Side-chain replacements in a minibinder against Avh241

The target is Avh241, an RxLR effector protein from the soybean pathogen Phytophthora sojae. The site of interest is mostly helical and mixes aromatic and aliphatic side chains with polar and charged ones. The binder has 75 residues and three helices.

Target sequence: LSDNAVASTLAVARSEIGAPSAVYSERLLRSEPQDEDTFEDRAFGLNWLRLRWLRLGAAKAKTTDVISARESKWIEAWANKNLSPNYVYKQLGLAKQGDKAMQSQNYRIFEAYTERLFAKDQALYTKWLDAKMTPEDVYKALKLDKLLGAKAANSPDFRRYEVYMFKWHELN

Starting binder sequence: SKEERKKKLQKFQKYLLEQYKFVLGPEALKEIEKYNKIIEENHDKLSAKEIIAIFQTIFYSVLSEHPDPNKEKKQ

All structures and binding effects here are computed, not measured, and may be mistaken. Each round applies its replacements to the working design, the best variant so far, and is judged against it.

Round 1. The replacements are V23F in binder helix 1, K45G in helix 2 and S61T in helix 3. The starting design has no reliable placement on the target, so Val23, Lys45 and Ser61 have no assignable partners. The variant is predicted to bind about the same. Its placement is also uncertain, which leaves the role of the new side chains open, and none is kept.

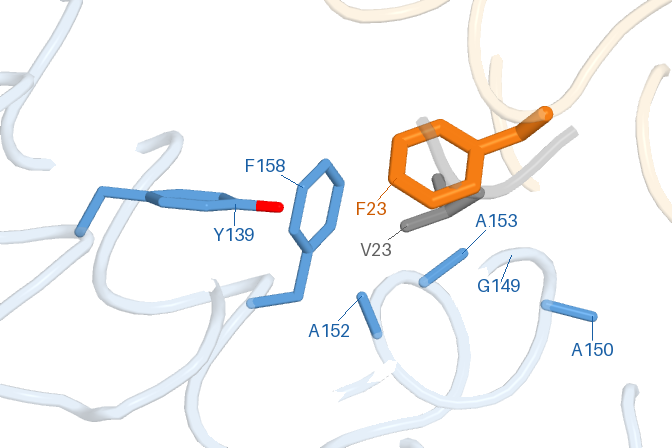
V23F is shown with target Tyr139, Ala153 and Phe158, with the old side chain gray, the new one orange and target residues blue. The close-ups each come from a single predicted structure, whose polar contacts are dashed; the text follows the consensus of the predictions, so the two can differ.

Round 2. I52M exchanges a branched hydrophobic residue in helix 3, whose contacts are unknown, for a more flexible one. Relative to the working design, it is predicted to be neutral for binding. The complex stays unresolved, so this says little about which shape the position prefers. Ile52 stays.

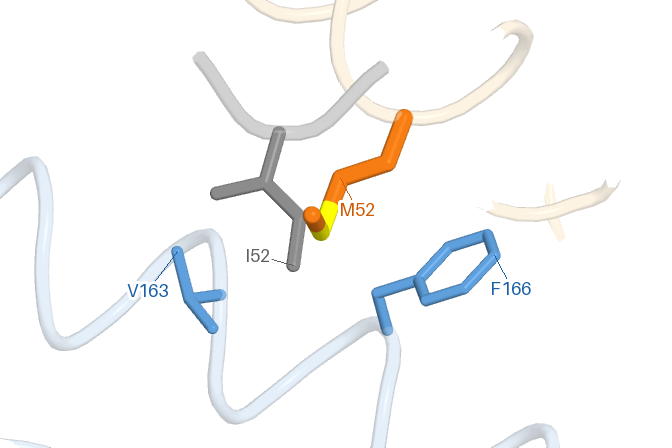
I52M is shown with target Val163 and Phe166.

Round 3. Y35I and K45L in helix 2 accompany I58M in helix 3, removing a phenol ring, a positive charge and a branched side chain that have no established partners. Should these replacements be made, recognition of the target is expected to deteriorate. No dependable interface emerges to explain the loss or tie it to one position, and the set is dropped.

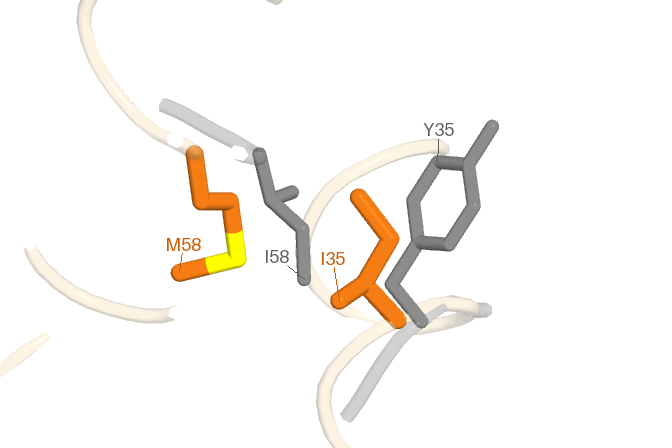
Y35I and I58M are shown with the old binder laid onto the new pose and no target residue near enough to draw.

Round 4. Y35V and N42Q alter helix 2, while E50L removes an acid from helix 3. What the original residues touch cannot be determined. This variant is predicted to bind worse and is set aside. Its docking is too uncertain to offer a reason, although it shares the loss of binder Tyr35 with round 3.

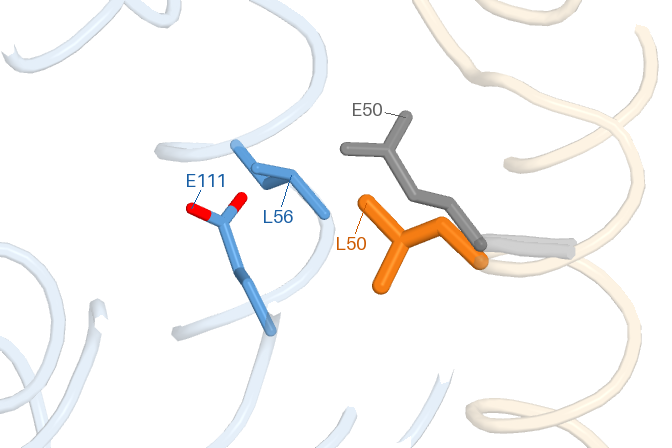
E50L is shown with target Leu56 and Glu111, with the old binder laid onto the new pose.

Round 5. Y35F removes only the hydroxyl of binder Tyr35, whose partners remain undefined. The prediction is that it is probably detrimental to binding, so tyrosine stays. There is again no trustworthy pose. Still, the isoleucine, valine and phenylalanine variants all point the same way, which tentatively suggests that the hydroxyl supplies something hydrophobic bulk does not.

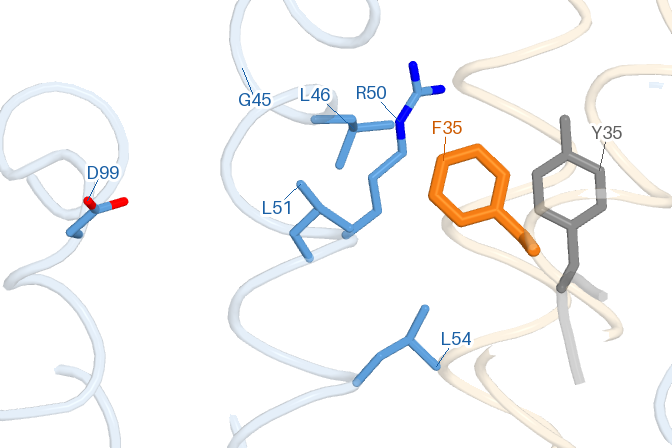
Y35F is shown with target Leu46, Arg50, Leu51 and Leu54.

Round 6. Q19A trims a helix 1 glutamine, also without assigned contacts, to alanine. With this replacement, modelled recognition continues essentially unaltered. The binder still finds no definite position, so the value of an amide here in a formed interface is untested. The starting sequence remains the working design.

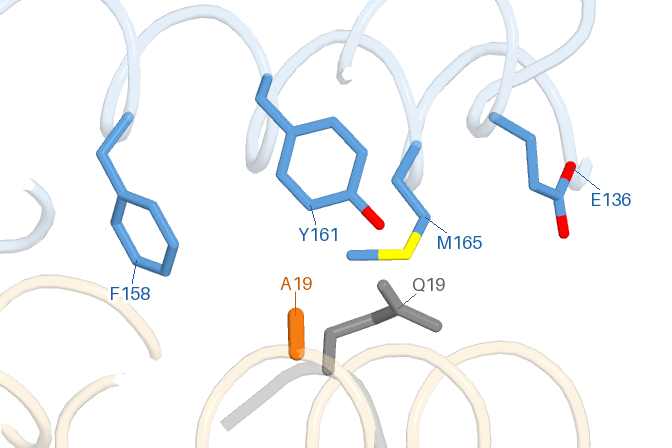
Q19A is shown with target Glu136, Phe158, Tyr161 and Met165.

Round 7. Y15D puts a short acid in helix 1 in place of a large aromatic residue with no known partner. The variant is predicted to bind far better and becomes the working design. The binder now takes a defined pose, in which Asp15 lies against target Met165 and hydrogen bonds to target His169. As the only replacement, it earns the credit. A compact carboxylate plausibly meets the histidine at a spacing that lets helix 1 settle, where tyrosine may be too bulky.

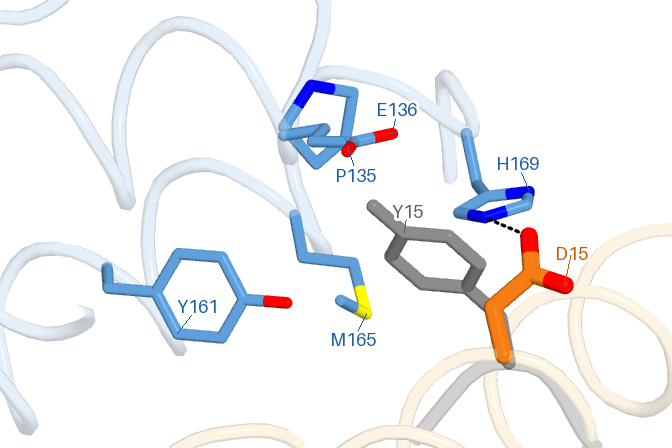
Y15D is shown with target Tyr161, Met165 and His169.

Round 8. F12Y and D15S both lie in helix 1. Binder Phe12 nestles among target Met165, Phe166, His169 and Leu171, while Asp15 touches Met165 and bonds to His169. The pair is predicted to be strongly detrimental to binding and is discarded. The defined pose disappears. Serine may be too short to hold the histidine, or the added tyrosine hydroxyl may be costly to bury, but this round cannot separate the two.

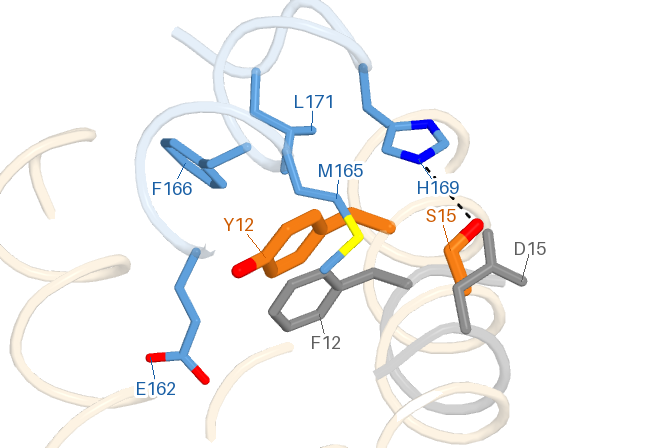
F12Y and D15S are shown with target Met165, Phe166, His169 and Leu171.

Round 9. V23F returns in helix 1, with A48D and A53L in helix 3. Binder Val23 touches target Gly149, Ala153 and Phe158, Ala48 touches target Phe166 and Asn172, and Ala53 has no consistent partner. Should all three be made, recognition is expected to improve greatly, and they are carried forward. Phe23 keeps the valine's contacts and adds target Ala152, while Leu53 reaches target Pro85, Thr114 and Phe118. Asp48 stays on Phe166 but lies near target Glu170, a possible repulsion. The pose shifts, with helix 1 leaving target Leu171 and binder Lys8 bonding to the Glu170 backbone. Fuller hydrophobic packing is a likely reason, though no replacement is isolated. The neutral result with V23F in round 1 suggests that any benefit depends on context.

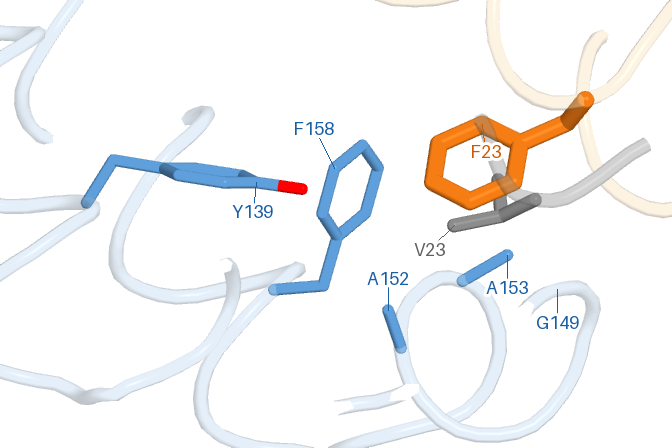
V23F is shown with target Gly149, Ala152, Ala153 and Phe158.

Round 10. D15M, I38W and S64R place a larger side chain in each helix. Binder Asp15 engages target Met165 and His169, whereas Ile38 and Ser64 make no lasting contact. The variant is predicted to bind far worse and is not kept. Met15 touches target Pro135, Met165 and His169 without the hydrogen bond. Trp38 meets target Trp53 and Leu56, and Arg64 forms salt bridges with target Asp35 and Asp37, but binder Gln19 loses target Tyr139 and Phe158. The added contacts apparently cannot offset a weaker hold by helix 1, although any of the replacements could contribute.

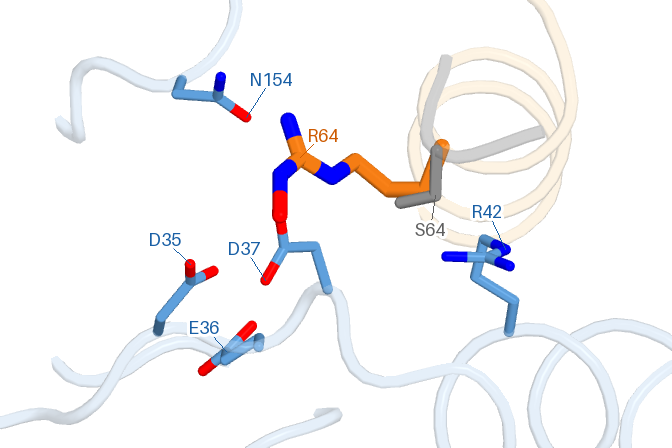
S64R is shown with target Asp35, Asp37 and Arg42.

Round 11. I54L and S61M change helix 3, where Ile54 only grazes target Trp53 and Ser61 hardly reaches target Leu46. The pair is predicted to be beneficial for binding and joins the working design. In a shifted pose, Leu54 rests against target Leu51 and Met102, and Met61 against the target loop at Gly98 and Asp99. Binder Leu53 trades target Pro85 for Tyr107 and Glu111, while binder Gln56 gives up hydrogen bonds to target Arg159 and Glu162. Better nonpolar fit along helix 3 seems to outweigh those losses, with the credit belonging to the pair.

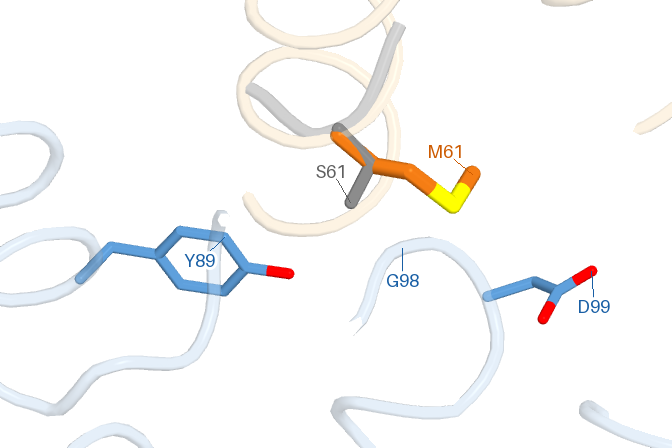
S61M is shown with target Tyr89, Gly98 and Asp99, with the old binder laid onto the new pose.

Round 12. F55Q substitutes an amide for a helix 3 ring that has no regular target contact. If it is made, predicted recognition stays about the same, so Phe55 remains. Gln55 hydrogen bonds to target Glu162, while binder Ile52 loses target Phe118. The new bond may do little more than repay the cost of taking polar groups out of water.

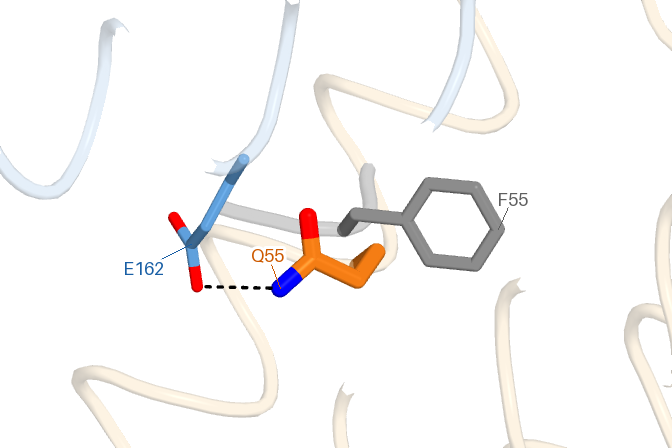
F55Q is shown with target Glu162.

Round 13. N42E changes a helix 2 residue that leans on target Trp48, and K71W changes a loop residue with no stable partner. This variant is predicted to bind about as well as the working design, which stands. Glu42 forms a salt bridge with target Arg55, and Trp71 covers target Gly149 and Ala150. Losses elsewhere may cancel these gains, since binder Asp15, Thr57 and Met61 lose packing against target Met165, Met102 and Asp99, respectively.

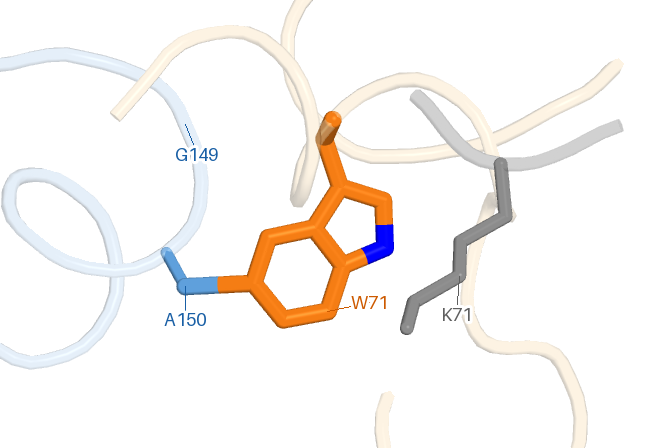
K71W is shown with target Gly149 and Ala150, with the old binder laid onto the new pose.

Round 14. F12L in helix 1 is paired with K71F in the loop. Binder Phe12 now contacts target Met165, Phe166 and His169, and Lys71 has no persistent contact. The pair is likely neutral for modelled binding and is not adopted. Leu12 keeps the same partners, and Phe71 reaches target Gly149 and Ala150. Position 12 thus seems to accept a nonpolar side chain without a ring, while an aromatic residue at 71 again brings no evident gain.

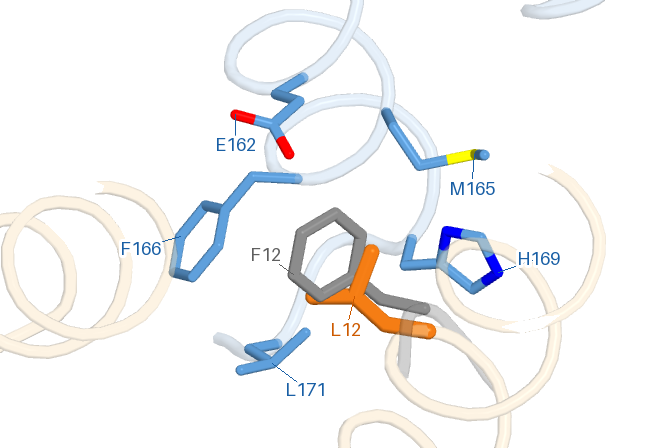
F12L is shown with target Met165, Phe166, His169 and Leu171.

Round 15. K11L and Q19L make helix 1 more hydrophobic. Binder Lys11 lies along target His169, and Gln19 against target Tyr139 and Tyr161. Should both be made, recognition is expected to deteriorate, so neither is kept. Leu11 still touches His169, while Leu19 retains Tyr161 and exchanges Tyr139 for target Phe158. Polar side chains may better suit this histidine and tyrosine surface, but the contacts do not show which replacement is responsible. The neutral Q19A result, from a binder without a settled pose, cannot decide it.

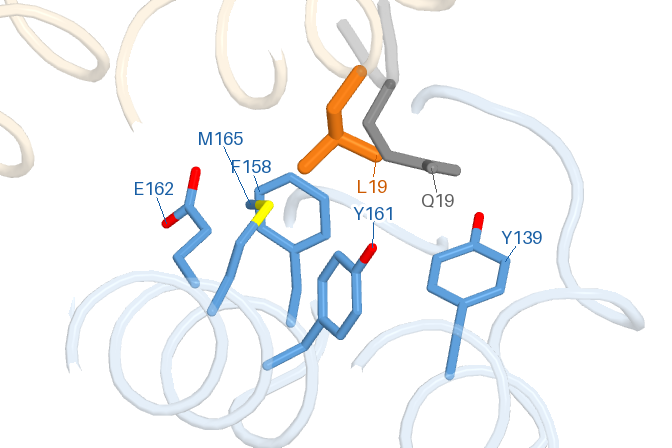
Q19L is shown with target Tyr139, Phe158 and Tyr161.

The best design overall is that of round 11, carrying Y15D, V23F, A48D, A53L, I54L and S61M. It is predicted to bind far better than the start, and its interface is modelled with confidence.

Final binder sequence: SKEERKKKLQKFQKDLLEQYKFFLGPEALKEIEKYNKIIEENHDKLSDKEIILLFQTIFYMVLSEHPDPNKEKKQ

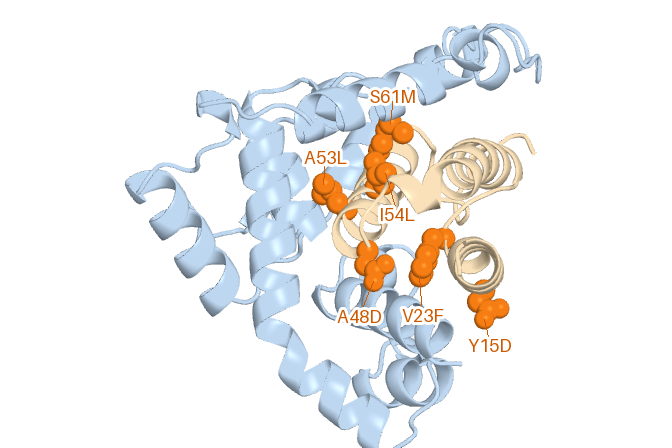
The final complex is shown with the target pale blue, the binder pale orange and the side chains that differ from the start as orange spheres.

The predictions favor a binder whose helix 1 offers a short acid, Asp15, to target His169, the only gain traced to a single replacement. Nearby, they favor phenylalanine or leucine at binder position 12 against target Met165 and Phe166, polar Lys11 and Gln19, and a large hydrophobic residue at 23 against target Ala153 and Phe158. In helix 2, tyrosine appears preferable at 35, where it hydrogen bonds to target Asn47 in the final model. Helix 3 supplies broad nonpolar packing: Ile52 on target Phe118, Val163 and Phe166, Leu53 and Tyr60 around target Phe110, Leu54 on target Leu51 and Met102, and Met61 on the target loop at Gly98.

The predictions argue against giving up Asp15 or Tyr35, against F12Y combined with D15S, and against leucines at both 11 and 19. They also give no reason to chase extra salt bridges or loop contacts, which bring no net gain in these variants.